# Binder recognition of a Saccharopolyspora DksA/TraR zinc finger protein

The target is a zinc finger DksA/TraR C4-type domain-containing protein from Saccharopolyspora, or possibly one domain of it.

Target sequence: MGQLVASRRSGAIPEPRRHHEKLSRRQERIGSVAAHLPALRRALEQQLAFRREQLTELEARTTARHAHQEASASAVREVNAVVMRGARRALADIEVALARMRDGVYGLCRACGSDIPLQLLTAIPKTTLCLSCQRTTS

Starting minibinder sequence: SIAAFLKEDAKELLKLYRVPQENDDDEDWLEDFISKFERKIRLLEKAIEAFPDEAEELKRQLEIIIRALEEAERKR

This is the structural model for those sequences.
Amino acid sequence: MGQLVASRRSGAIPEPRRHHEKLSRRQERIGSVAAHLPALRRALEQQLAFRREQLTELEARTTARHAHQEASASAVREVNAVVMRGARRALADIEVALARMRDGVYGLCRACGSDIPLQLLTAIPKTTLCLSCQRTTS
Amino acid sequence: SIAAFLKEDAKELLKLYRVPQENDDDEDWLEDFISKFERKIRLLEKAIEAFPDEAEELKRQLEIIIRALEEAERKR
């Protein structure tokens, strides 16, 4: 009997004033991200092109270079491996962010679903995790 | 160049450090950044050793990250 009255499954249940205020703030943040999407996408596309070029240069370097870095061959190999992994990760993150823009979920943390602050998205457009989730996965 | 790759990673770390934290009184976020700066410093020191022809630019990057670490340590 009371479960019919609490039919919250449709999401039509009215929110208390406190919850209504929270929904309005979330809608404002989503709208603010939507207004910035063209600029953020252009920034990601520029970063994508830049990272593709960097990776091409690094790959060419590793096929050509073995000579006379005699002082630290192990250090050269270690630094190159770190840089290569970082470049590939950055490229993959940019591609994921662009795909999330196409899917309409850009701006939501992919781990917890919380809104990612616009200031963070503007600073690092490839971001797909909120600050809290970045700390727990680092 | 190695310096160009490392410069972009350093810039991202610095940008992230400047984003306001949701819980400003949480000291864990500050310790996380201190650790990240320390790891970046160690990587730059190895890169200076490994690539002497890029050492001047790498040392400039190193100075920037050291100053950021010192700033973070003063907030501790």

All structures and binding effects described here are predicted by computation, and none has been measured.

## 1. F5→R

Binder F5, in the first helix, rests against Q54 and V83 of the target. Replacing it with arginine is strongly disfavored by the calculation, and the starting design remains the incumbent. The candidate has no reliable binding pose, so its contacts cannot be read. A plausible cause is the cost of bringing a positive charge against a partly nonpolar surface.

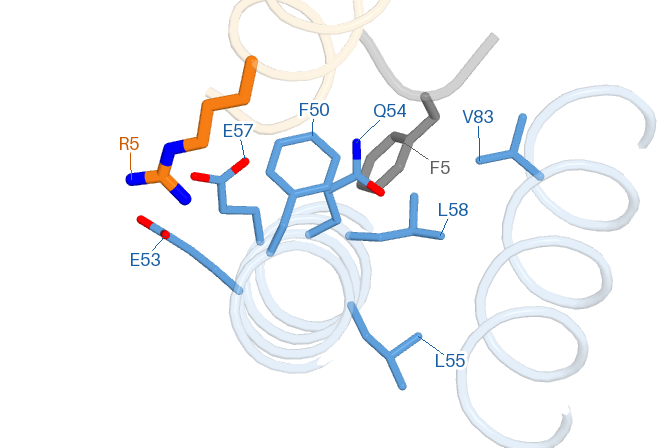
F5→R laid onto the earlier pose near target F50, Q54, L58 and V83, with the old side chain gray, the new one orange and target residues blue. In every panel, a dashed line is a polar contact in that particular model; only those that persist from model to model count as bonds in the text.

## 2. L6→A

The next residue, binder L6, also lies against target V83. Trimming it to alanine leaves the score essentially unchanged, and the leucine is kept. A6 makes no lasting contact with the target, which suggests that the leucine adds little where binder I2 and F5 already cover V83.

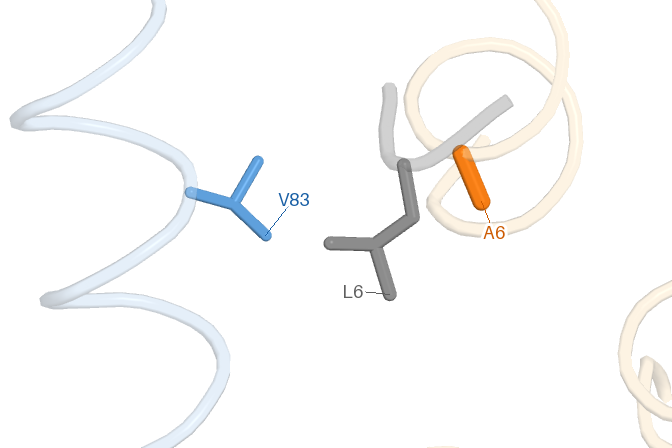
L6→A beside target V83.

## 3. F5→N

This mutation puts a small, neutral amide in place of the binder ring that meets target Q54 and V83. The calculation has no real preference, so F5 stays. N5 touches both of those residues. Elsewhere, binder I2 and K46 gain contact with target V79, while the salt bridge from binder E54 to target R61 disappears. Since asparagine is tolerated, the penalty for arginine probably reflects its charge or long, flexible shape more than the loss of the ring.

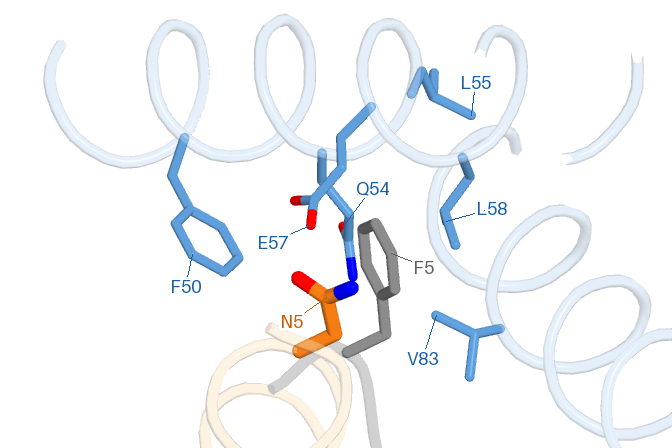
F5→N among target F50, Q54, L55, E57, L58 and V83.

## 4. E12→R

Binder E12, on the first helix, forms a salt bridge with target K126. Reversing its charge is predicted to weaken binding, and the mutation is dropped. R12 lies against target I124 and K126, but its positive charge sits close to those of target R51 and K126. An attraction has become a likely repulsion, which the packing apparently cannot offset.

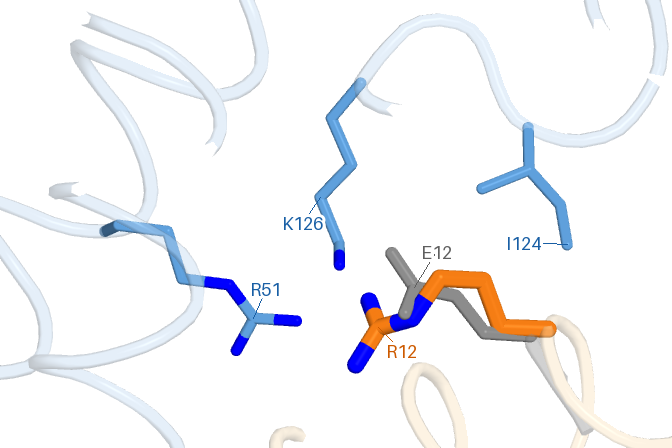
E12→R with target R51, I124 and K126.

## 5. A50→V

In the second helix, binder A50 sits against target A75 and V76. The valine candidate is level with the incumbent by the score and is not adopted. V50 keeps both contacts and also reaches target V79. There seems to be room for a branched side chain, but little reward for touching a valine that binder A47 and F51 already engage.

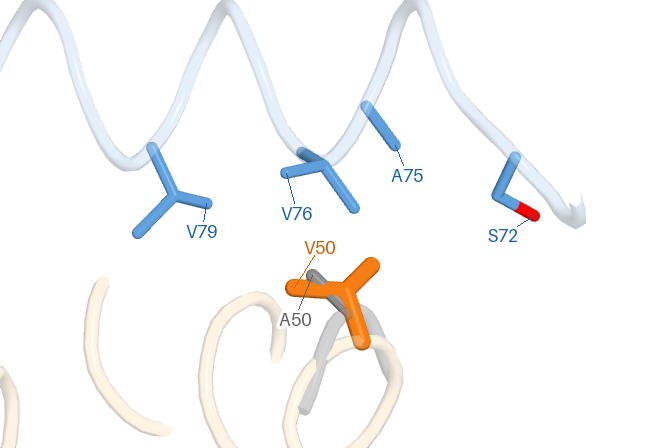
A50→V facing target S72, A75, V76 and V79.

## 6. Q21→W

Binder Q21 lies in the loop after the first helix and only grazes target L131 and R135. Tryptophan here makes no appreciable difference to predicted binding, and glutamine is retained. W21 finds no stable contact with the target. A large ring presumably offers little without a surface to settle on.

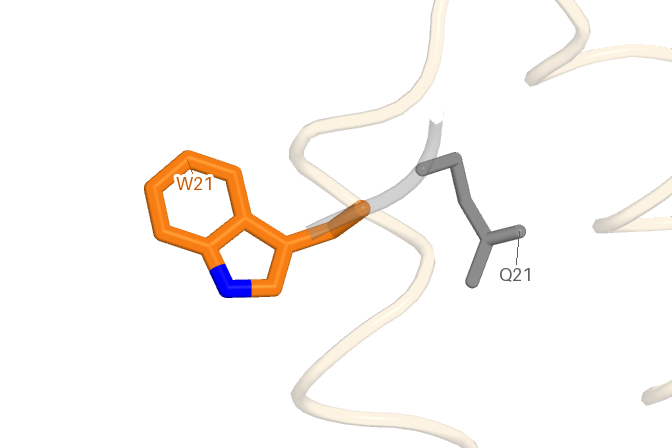
Q21→W, with the old binder laid onto the new pose and no target residue near enough to draw.

## 7. P52→Q

Binder P52, in the loop following the second helix, has no consistent contact with the target. Its glutamine replacement is far inferior by the score, so proline stays. The calculation cannot place this candidate with confidence, and direct contacts do not explain why. Proline restricts the backbone and may help position the neighboring binder F51, which meets target R61, V76 and V79.

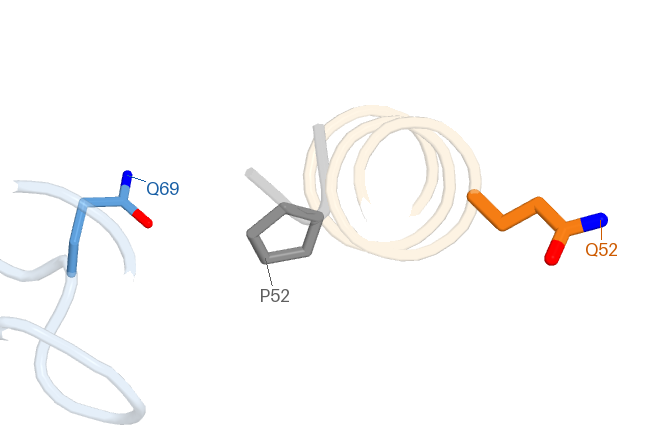
P52→Q laid onto the earlier pose, near target Q69.

## 8. Q21→V

Valine now replaces binder Q21, the loop residue that skims target L131 and R135. The mutation is neither favored nor disfavored by the calculation and is not carried forward. V21 merely brushes L131, probably too lightly to benefit from its nonpolar character.

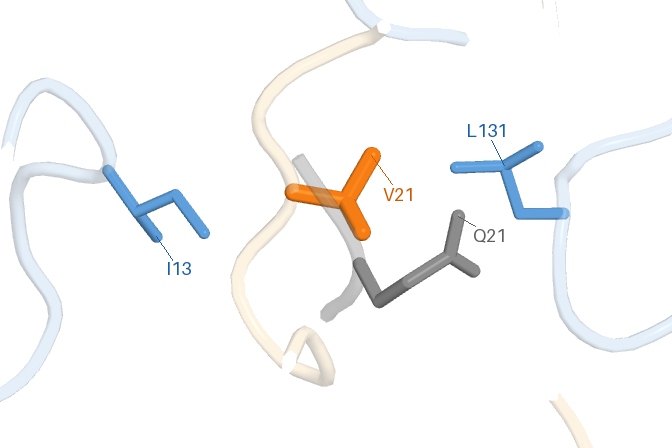
Q21→V near target I13 and L131, with the old binder laid onto the new pose.

## 9. K36→I

Binder K36, on the second helix, makes glancing contact with target S138. With isoleucine in its place, the score is about the same and the incumbent stands. I36 does not engage the target steadily, and binder W29 stops packing against target R135. Neither lost contact appears to matter much.

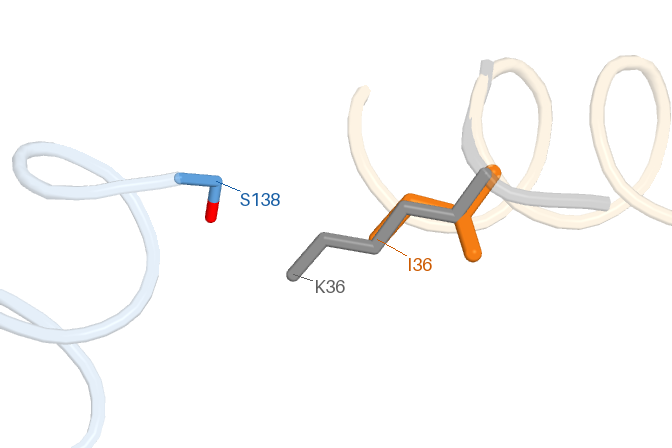
K36→I near target S138.

## 10. I2→M

At the start of the first helix, binder I2 leans on target V83. Methionine is predicted to strengthen binding, and this candidate becomes the incumbent. M2 spans target V79 and V83, and binder F5 gains contact with target E57, although the salt bridge between binder E54 and target R61 is lost. Methionine is longer than isoleucine and unbranched, which probably lets it lie across both valines, one helical turn apart.

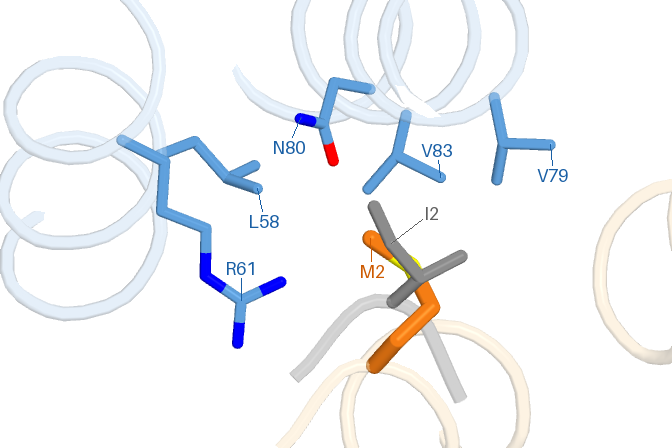
I2→M among target L58, R61, V79, N80 and V83.

## 11. Q21→F

In the M2 incumbent, binder Q21 just brushes target L131. Phenylalanine at this position is heavily disfavored by the calculation and is discarded. No dependable pose emerges, and the contacts offer no explanation. Bulk or hydrophobicity alone is an unlikely cause, because tryptophan and valine were tolerated, though both were tried before M2 was introduced.

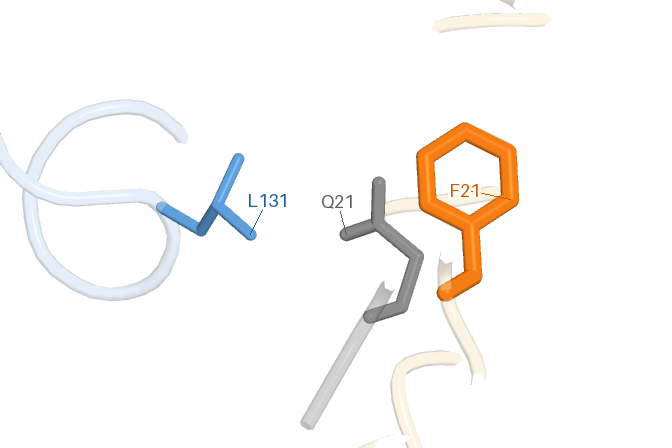
Q21→F next to target L131.

## 12. K7→R

Binder K7 belongs to the first helix but has no regular partner on the target. Exchanging it for arginine leaves predicted binding much as it was, so lysine remains. R7 likewise makes no persistent contact. A swap that conserves charge away from the interface would be expected to change little.

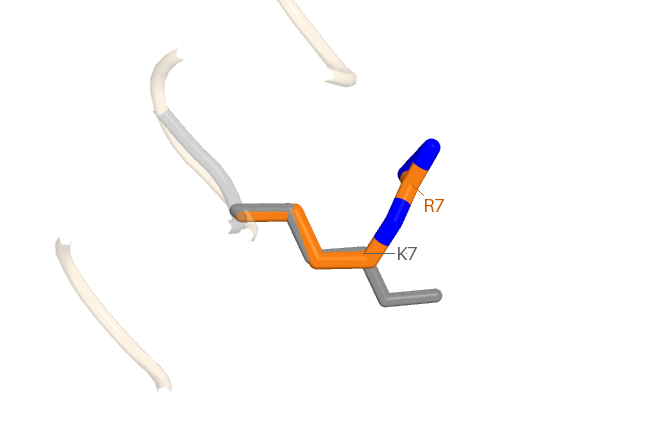
K7→R, with no target residue close enough to be shown.

## 13. D9→P

Binder D9 pairs with target R51 in a salt bridge from within the first helix. The proline candidate is greatly inferior by the score and is set aside. It yields no trustworthy pose. Proline removes the negative charge and also lacks the backbone NH needed for helical hydrogen bonding. Either could be responsible, and this mutation cannot separate them.

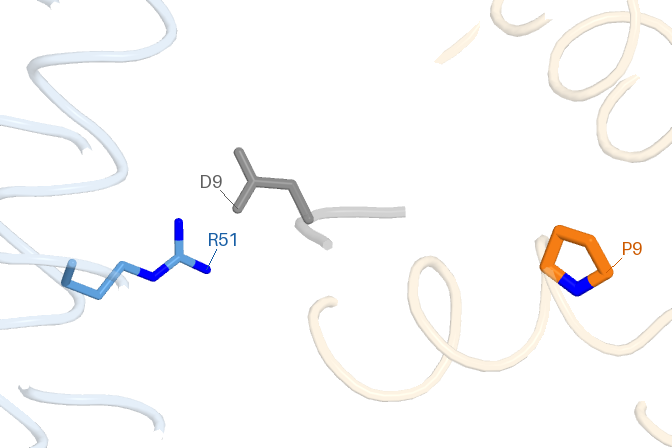
D9→P laid onto the earlier pose, opposite target R51.

## 14. F5→W

With M2 present, binder F5 contacts target F50, Q54, E57 and L58. Enlarging it to tryptophan is favored by the calculation, and the incumbent now carries both M2 and W5. The new side chain preserves those contacts and extends to target R61 and V83. Its broad ring system probably covers more of the surface across these two target helices. Taken with the asparagine and arginine candidates, this suggests a site that accepts neutral side chains of different sizes and rewards the wider reach of tryptophan.

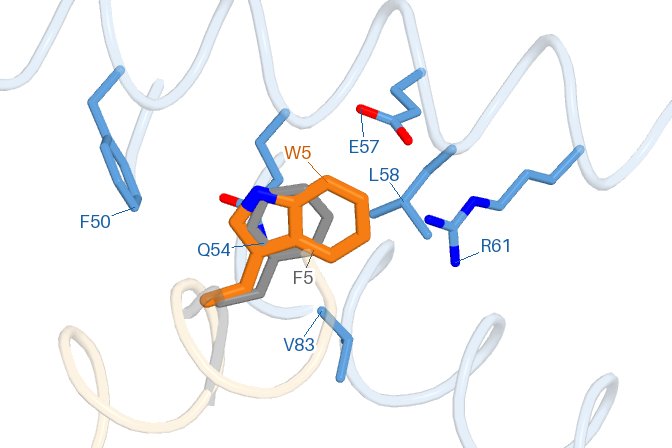
F5→W against target F50, Q54, E57, L58, R61 and V83.

## 15. L43→R

From the second helix, binder L43 nestles against target V79 and V82. Arginine is predicted to weaken binding severely, and leucine is kept. The candidate's pose is too uncertain to interpret. The likely difficulty is that valine side chains offer no hydrogen bonds or countercharge to compensate for stripping water from an arginine.

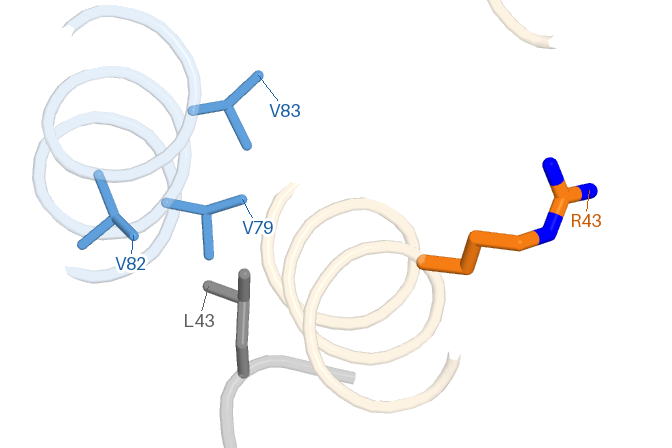
L43→R laid onto the earlier pose, by target V79, V82 and V83.

## 16. W29→H

In the incumbent, binder W29 of the second helix makes only marginal contact with target R135. Histidine scores on a par with it and is not taken up. H29 touches R135 just as lightly, so the larger ring seems to contribute little at this edge of the interface.

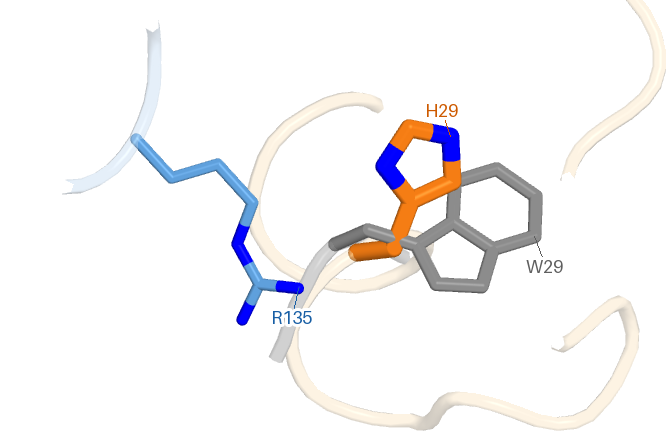
W29→H beside target R135.

## 17. L30→I

Binder L30, also in the second helix, has no sustained contact with the target. The calculation is indifferent to isoleucine here, and the incumbent is unchanged. I30 does not engage the target either, and the binder appears to accommodate either isomer.

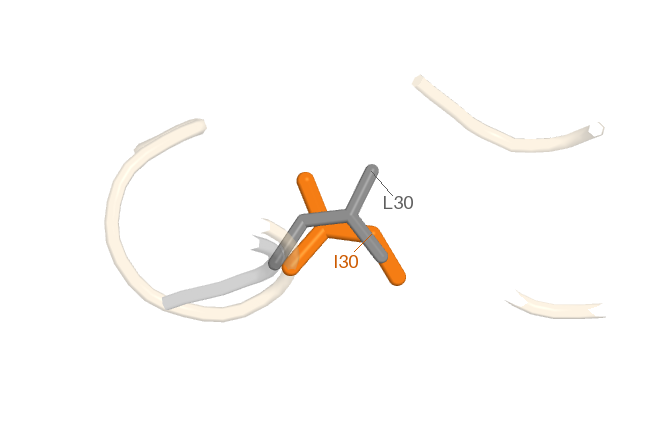
L30→I, with no target residue within drawing range.

## What the predictions favor

The best design is I2→M/F5→W, which is far superior to the start by the score and has a confidently predicted interface.

Final sequence: SMAAWLKEDAKELLKLYRVPQENDDDEDWLEDFISKFERKIRLLEKAIEAFPDEAEELKRQLEIIIRALEEAERKR

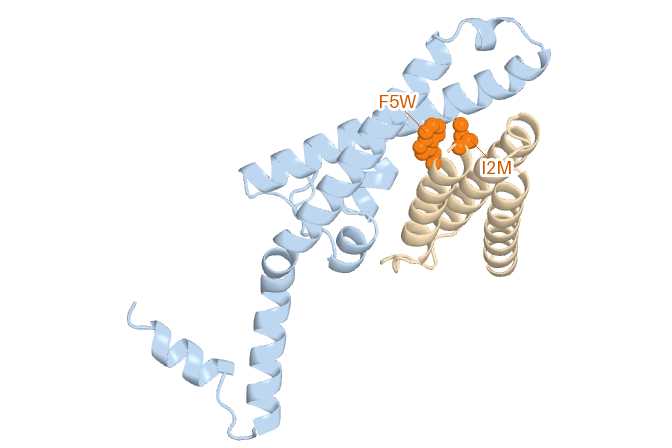
The final complex, with the target pale blue, the binder pale orange and the side chains of I2→M/F5→W as orange spheres.

The predictions favor broad, uncharged coverage of the target's helical surface. Binder position 2 is best served, among the residues tried, by a flexible methionine across target V79 and V83. Position 5 prefers tryptophan, reaching from target F50, Q54, E57 and L58 to R61 and V83. Binder L43, A47, A50 and F51 continue the nonpolar contact over target A75, V76, V79 and V82, with either alanine or valine acceptable at position 50.

Beside this surface, the target's positive charges call for acidic partners. In the final model, binder D9 pairs with target R51, and binder E12 with both R51 and K126. Other modelled contacts were not tested by mutation: binder D28 and K46 form salt bridges with target R135 and E78, while binder E8, K15, L16, V19 and P20 lie against target F50, A123, I124, L120 and Q119, respectively.

The calculations argue against arginine at binder positions 5, 12 and 43, proline at 9, glutamine in place of P52 and, for unclear reasons, phenylalanine at 21. The mutations tried at binder positions 6, 7, 29, 30 and 36 make little difference. The predicted gains come from larger, neutral side chains at positions that already face the target's valine-rich patch.